A tryptophan sits beside a phenylalanine on a helical face of the target, a LAGLIDADG homing endonuclease domain-containing protein from Thermofilaceae. The binder is a nanobody modelled against that face.

Target sequence: MSREPLRRVSYTERKSKKAEHGGVVQVCHFYPYTYSKKPEVSAVCPWSELVLFAESLGARLSGKRSLRVGDGVYKRLLVFGVVRERIRDPSKAGELREIVAGLDEYELHFWFAKFIAATERGRQALNRPARAFRVLYGLD

Starting nanobody: EVQLVESGGGLVQPGRSLTLSCAASGFTVEDNFMGWYRQAPGKQRELVAAILGRRIRYADSVKGRFTISRDNAKNSIYLQMNSLRPEDTALYYCAASLLLSFADYWGQGTQVTVSS

This is the structural model for those sequences.
């Protein structure tokens, strides 16, 4: 079987009007290929939480601010990041990791595809499908 | 055209059972997020039960009493409601979130009234 191409996740820092991180938040960027110039999704999500999840799925850090991961890990990280941005209670991050890790292939495909399609309409279009995720899995 | 049609609502006594049905057209229930929601007077609409693939989720207030199911041949979902209580009184809606659509779809609702 042909090998799946590696996908890239990285982050940048941005000033935020909310002071919860001293006025700085981390924005995780999800690139469909390692050579991609533009992310297909970006999500406000602590990088340390994303790395923790990636490592639990068997990935390893490939640079100071990036991960290079296979398709299945990439999709789970993307779903995690999109939903994590929209969770009000940060103590729920561990539960979210367990839920996303436990998605079967059909569930993972559904949410990944839904989020990718929604992003074509802009970041606000992610709010509705992310809410549906939170409701279905008890994170609302 | 996407259409969801609920049926099976009515007036029942506490402790009795009722089955709601939702017939879908314009898409396949098997492939998509399907759910039952309810709205009581003066309250916000809330999830009752949802199904996606093999995953089923219930609201805590209905666990053990309600069962969601899917019949792919009839392209329908059902809500079996047992041990009904007055607080289950609400307008019950079938809803869908389709993989390839940005819109959520809702039926017209079917009234369930639980009273002595």

All structures and outcomes here are computed predictions about the interface, not measurements. Residues are numbered sequentially along each chain, not by an antibody scheme. Mutations are always in the binder, and each variant is compared with the baseline, the best design so far.

In CDR1, N32 makes a backbone hydrogen bond to target Y106, while F102 in CDR3 rests against target A117 and R121. Does binding get worse or better with N32V and F102Y?

Most likely neither, the prediction says, so the baseline stays. V32 keeps the hydrogen bond, which needs no particular side chain, and Y102 touches target R121 and A125, apparently an even trade.

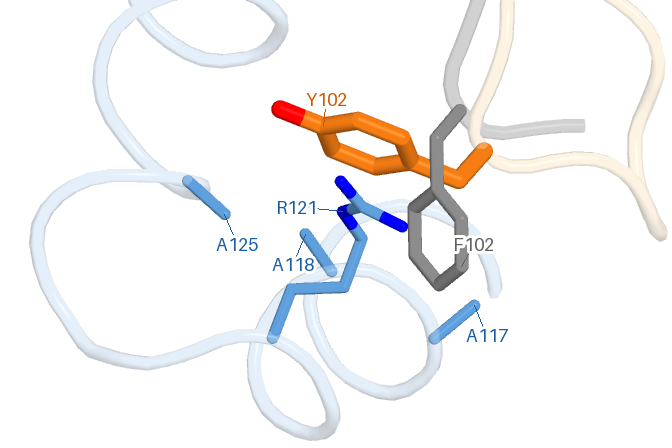
F102Y near target A117, R121 and A125, with the old side chain gray, the new one orange and target residues blue. The close-ups each come from a single predicted structure, whose polar contacts are dashed; the description keeps to bonds found in a majority of the models.

In CDR3, L98 bonds through its backbone to target K114, and L99 leans on target F110. Would you estimate that L98D with L99K improves, impairs or maintains binding?

It likely impairs predicted binding, and no reliable pose emerges. Putting charges beside an aromatic surface may be costly, though neither mutation is tested alone.

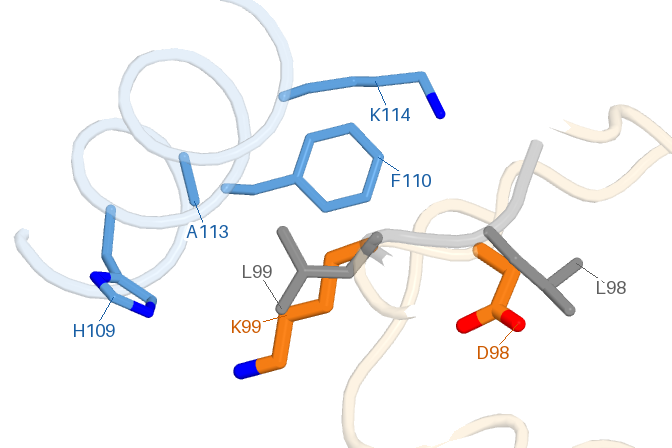
L98D and L99K beside target H109, F110, A113 and K114.

R55 in CDR2 forms a salt bridge with target E107 and lies against target Y137. How would R55F change the interaction?

It is predicted to weaken it greatly. The variant cannot be placed with confidence, but phenylalanine has no charge to pair with the glutamate, a plausible cause.

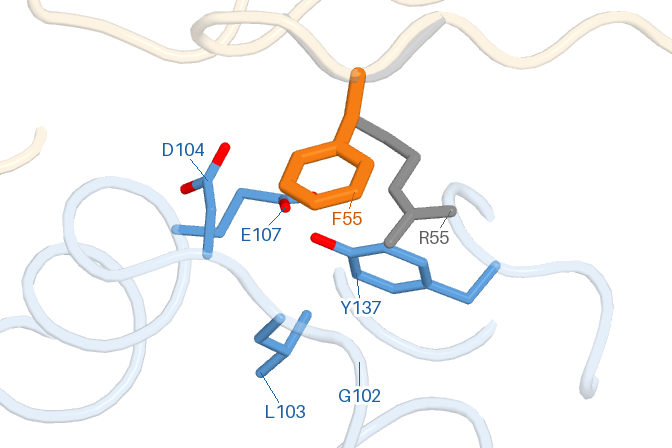
R55F overlaid on the earlier pose, near target D104, E107 and Y137.

L52 in CDR2 nestles among target F110, W111 and L136, and binder L99 also meets F110. Should the combination of L52Y and L99Y be avoided?

Yes, predicted binding drops. With no dependable pose, crowding of this hydrophobic patch by two larger rings is only a guess.

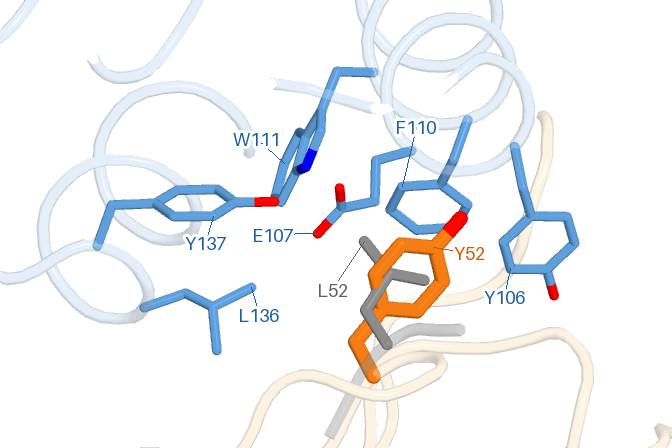
L52Y among target F110, W111 and L136.

S97 in CDR3 hydrogen-bonds to target K114, and nearby L99 touches target F110. Should a variant with S97L and L99M bind worse than the baseline?

No, it is predicted to bind far better, and it becomes the baseline. L97 now lies against target K114, while M99 reaches target H109, F110 and A113. Broader nonpolar contact probably helps, since even lysine offers a hydrocarbon stem, but the credit belongs to the pair.

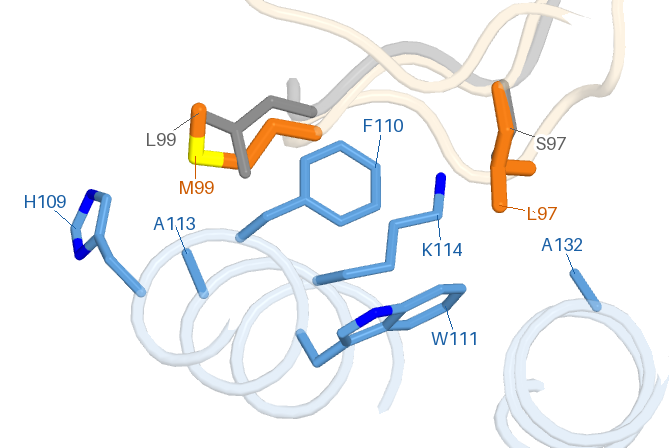
S97L and L99M with target H109, F110, A113 and K114.

In this baseline, binder R55 pairs with target E107 and touches target L136 and Y137. Can you tell whether binding gets worse or better with R55Y?

Much worse, by prediction. The tyrosine lies against target D104 and Y106 instead, and CDR1 loses its backbone bonds to Y106. Both aromatic replacements fare badly, which suggests that the salt bridge matters.

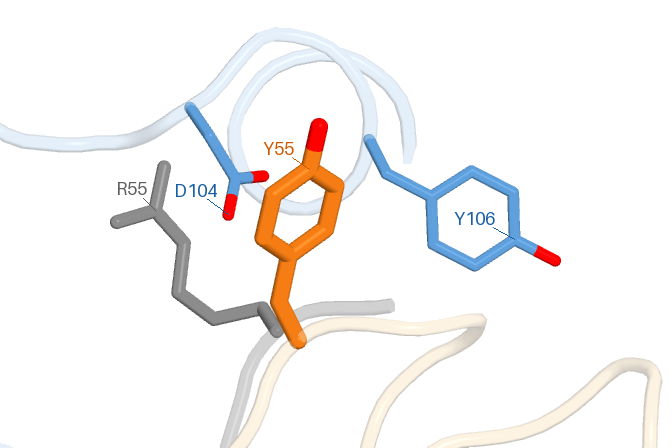
R55Y near target D104 and Y106, with the old binder overlaid on the new pose.

Binder N32 still offers its backbone to target Y106. Do you expect N32L to improve, impair or maintain binding?

It likely impairs it, and the computed loss is large. The backbone bond survives, so the contacts do not explain the result, especially as valine was tolerated here alongside F102Y.

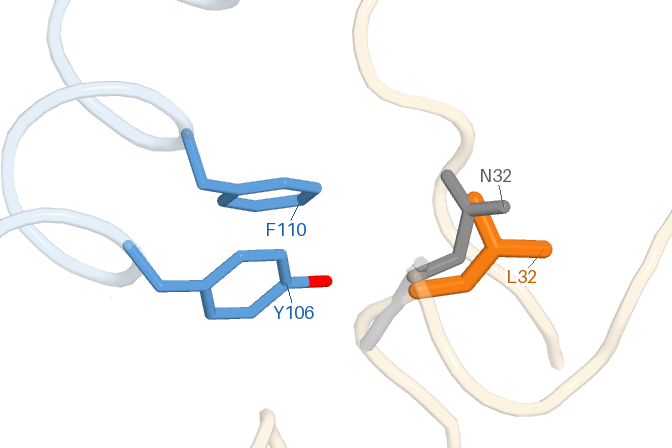
N32L beside target Y106 and F110.

R57 in CDR2 hydrogen-bonds to the backbone of target V135 and rests on target L136. What would R57P do to the interaction?

It would weaken it sharply in the model, leaving no trustworthy pose. Proline cannot donate that hydrogen bond and may also distort the binder's backbone.

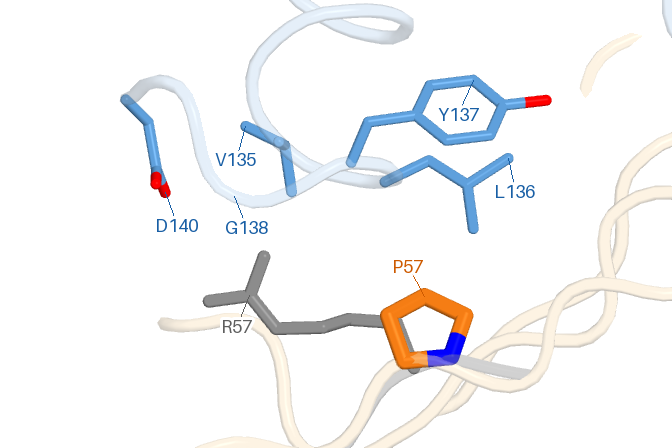
R57P overlaid on the earlier pose, near target V135, L136 and D140.

Binder L97 presses against target K114, whereas binder L100 only grazes target A117. Is L97G with L100P a change to avoid?

Yes, predicted binding falls steeply. G97 hardly reaches target F110 and K114, P100 stays marginal, and binder F33, L52 and R55 each lose some packing. The missing leucine at 97, an altered loop shape, or both could be responsible.

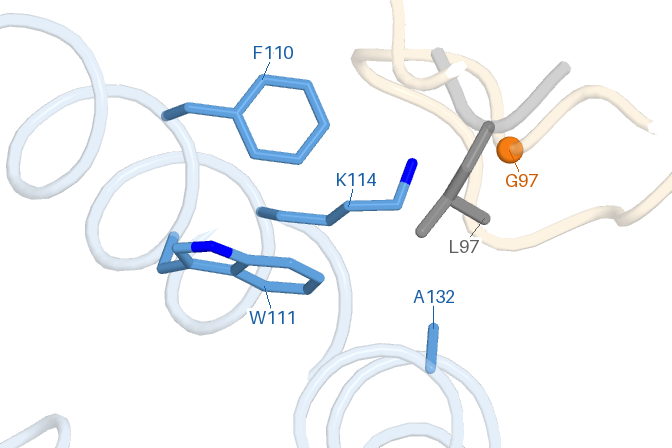
L97G with target F110, W111, K114 and A132.

S101 in CDR3 makes a backbone hydrogen bond to target K114. In deciding what to keep, should we expect S101W to bind worse than the baseline?

No, it is predicted to bind about the same, and serine stays. The bond persists and the large ring gains no contact, suggesting that the backbone does the work here.

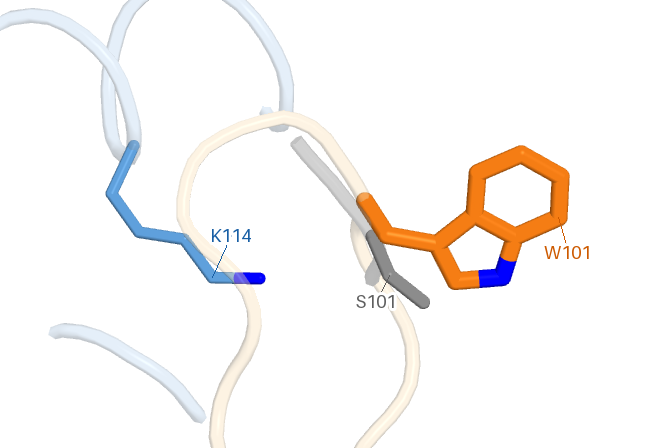
S101W next to target K114.

Binder L52 now contacts target Y106, F110, W111 and L136. Is binding worse or better with L52I?

Worse, most likely, in the prediction. I52 retains only target F110, and CDR1 loses its bonds to target Y106 and its contact with W111. Isoleucine is the same size as leucine but branches nearer the backbone, so shape appears to matter.

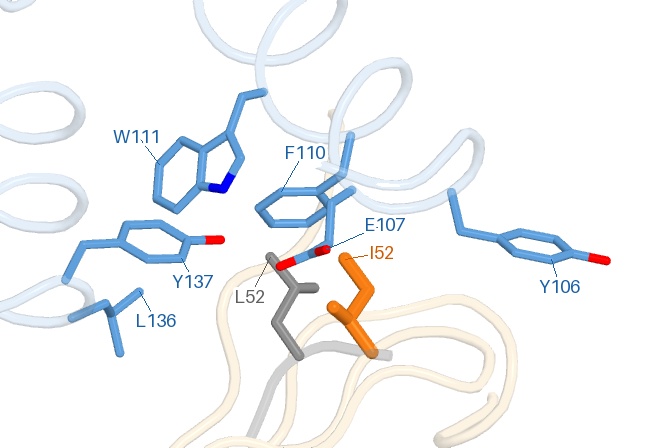
L52I among target Y106, F110, W111 and L136.

Binder R57 holds target V135 and L136, and the binder's own D104, in CDR3, forms a salt bridge with target R128. Would R57L with D104N improve, impair or maintain binding?

The pair is expected to impair it severely, and the pose is uncertain. Each mutation removes a charged group that had a polar partner, so either could contribute.

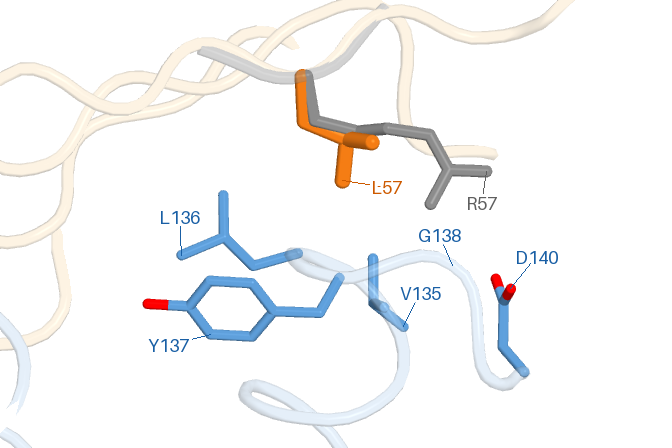
R57L overlaid on the earlier pose, beside target V135, L136 and D140.

Binder M99 spans target H109, F110 and A113. How would M99Y alter the interaction?

It would weaken the modelled interaction. Tyrosine keeps target F110 and A113 but loses H109, perhaps because a rigid ring follows the helix surface less well than an aliphatic chain.

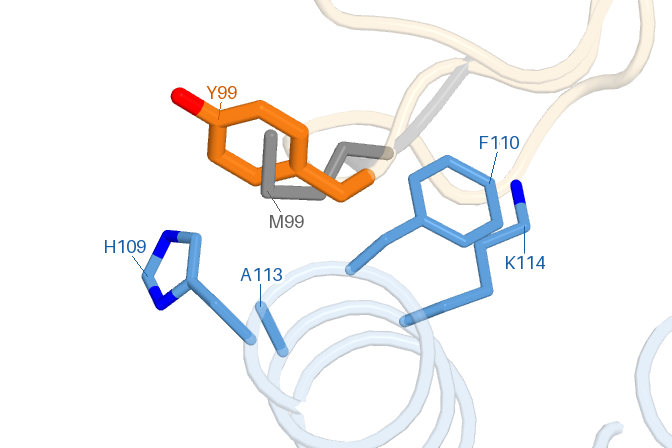
M99Y against target H109, F110 and A113.

G53 in CDR2 scarcely brushes target Y106, while binder M99 covers target H109, F110 and A113. Should G53M with M99L be avoided?

No, it boosts predicted binding, and both mutations carry forward. The pose shifts: M53 meets target Y106, E107, F110 and W111, and L99 meets target F110, K114 and P129. CDR1 gives up its bonds to Y106, while binder L97 gains target A132. Filling the space beside the glycine plausibly helps, though its effect cannot be separated from the return to leucine.

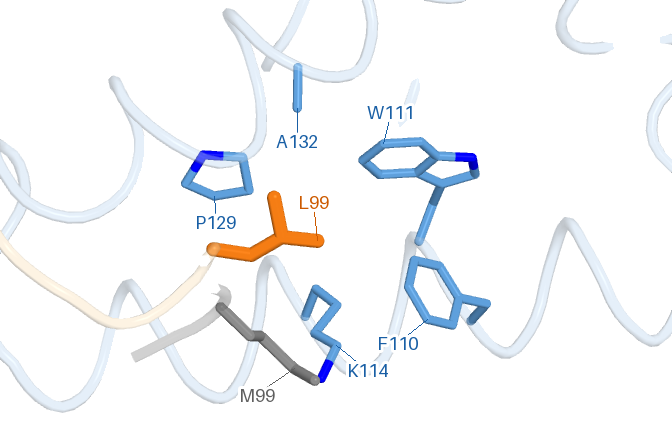
M99L near target F110, K114 and P129, with the old binder overlaid on the new pose.

Binder L52 sits on target F110, W111 and L136, and binder D104 now pairs with both R128 and R131 of the target. Should L52I with D104L bind worse than the baseline?

Yes, far worse by prediction. The binder shifts, leaving I52 on target Y137 and L104 on target V135. Losing the salt bridges probably compounds the poor fit seen with isoleucine alone.

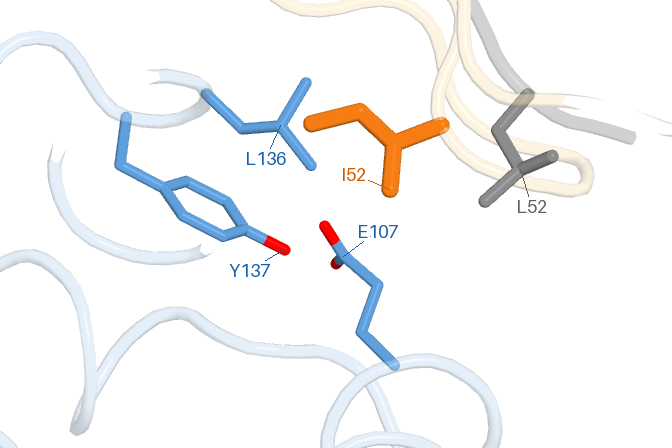
L52I near target E107, L136 and Y137, with the old binder overlaid on the new pose.

F33 in CDR1 touches target A132 and V135 in the current baseline. Does F33L make binding worse or better?

Better, the model suggests, and this variant becomes the baseline. L33 keeps those contacts and adds target L136, while binder L99 gains target W111 and A132. The smaller side chain may let neighboring hydrophobic groups settle closer.

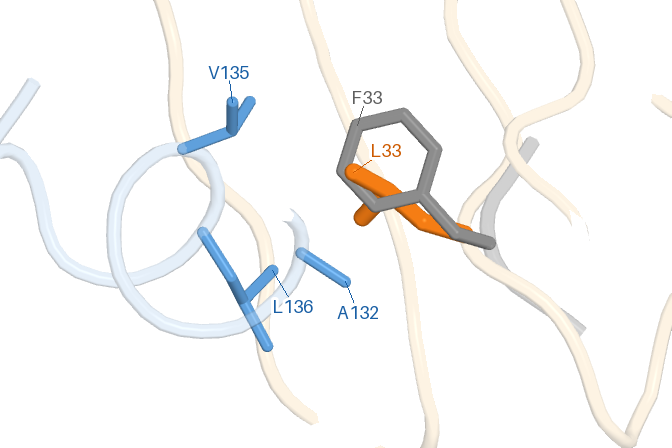
F33L beside target A132, V135 and L136.

Binder L52 still rests on target F110, W111 and L136. Binder R57 bonds to the target's V135 backbone, touches its L136 and G138, and pairs with its D140. What is your estimate for L52I with R57A: improved, impaired or maintained binding?

Likely impaired, with a large predicted drop. I52 loses target W111, and A57 has only a glancing contact with target L136. Alanine's inability to replace the arginine's polar bonds probably adds to the cost of isoleucine.

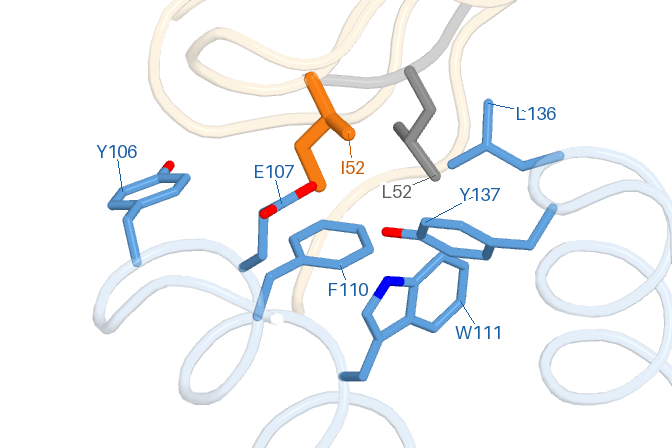
L52I with target F110, W111, L136 and Y137.

Binder L97 now lies along target R128, R131 and A132, with binder L52 on its usual hydrophobic patch. How would L52F with L97E change the interaction?

It is predicted to weaken it, so the baseline stands. In a shifted pose, E97 forms salt bridges with target K114 and R128, and F52 touches target Y106, E107, F110 and L136. However, F52 misses target W111, and binder M53 loses both F110 and W111. The new charge pairs apparently fail to repay the lost packing.

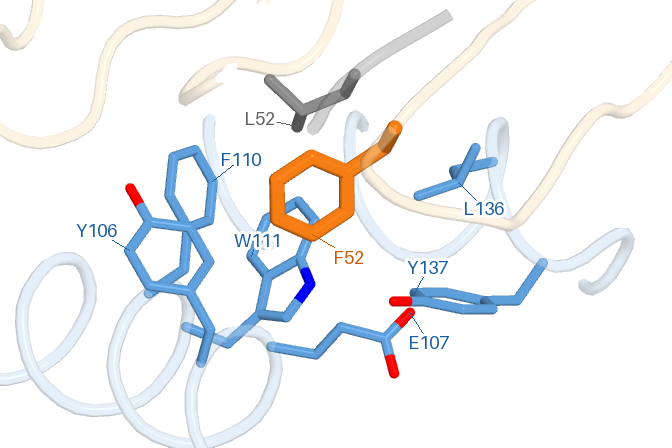
L52F among target Y106, E107, F110, W111 and L136.

The best design overall carries F33L, G53M and S97L, with position 99 back at leucine. It is predicted to bind far better than the start, and its interface is modelled with confidence.

Final nanobody: EVQLVESGGGLVQPGRSLTLSCAASGFTVEDNLMGWYRQAPGKQRELVAAILMRRIRYADSVKGRFTISRDNAKNSIYLQMNSLRPEDTALYYCAALLLLSFADYWGQGTQVTVSS

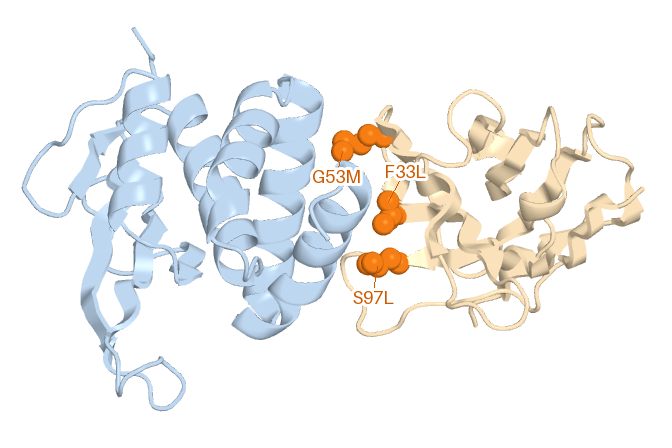
The whole final complex, with the target pale blue, the binder pale orange and side chains that differ from the start as orange spheres.

For this target, the predictions favor an aliphatic center: binder L33, L52, M53, L97 and L99 together cover target F110, W111, A132, V135 and L136. Leucine is favored over phenylalanine at 33 and over isoleucine at 52 in single mutations, whereas the support for M53 and L97 comes from paired ones.

Around that center, they favor complementary charges: binder R55 with target E107, binder R57 with target D140 and the V135 backbone, and binder D104 with target R128 and R131. Binder position 101 bonds through its backbone and seems more permissive, at least in the earlier pose.

The predictions argue against aromatics at binder position 55, tyrosine at 99, leucine at 32 and isoleucine at 52. Variants that remove the charge at 57 or 104, put a ring at 52, or bring charges into 97 through 99 also fare worse, though mostly in combination with other mutations.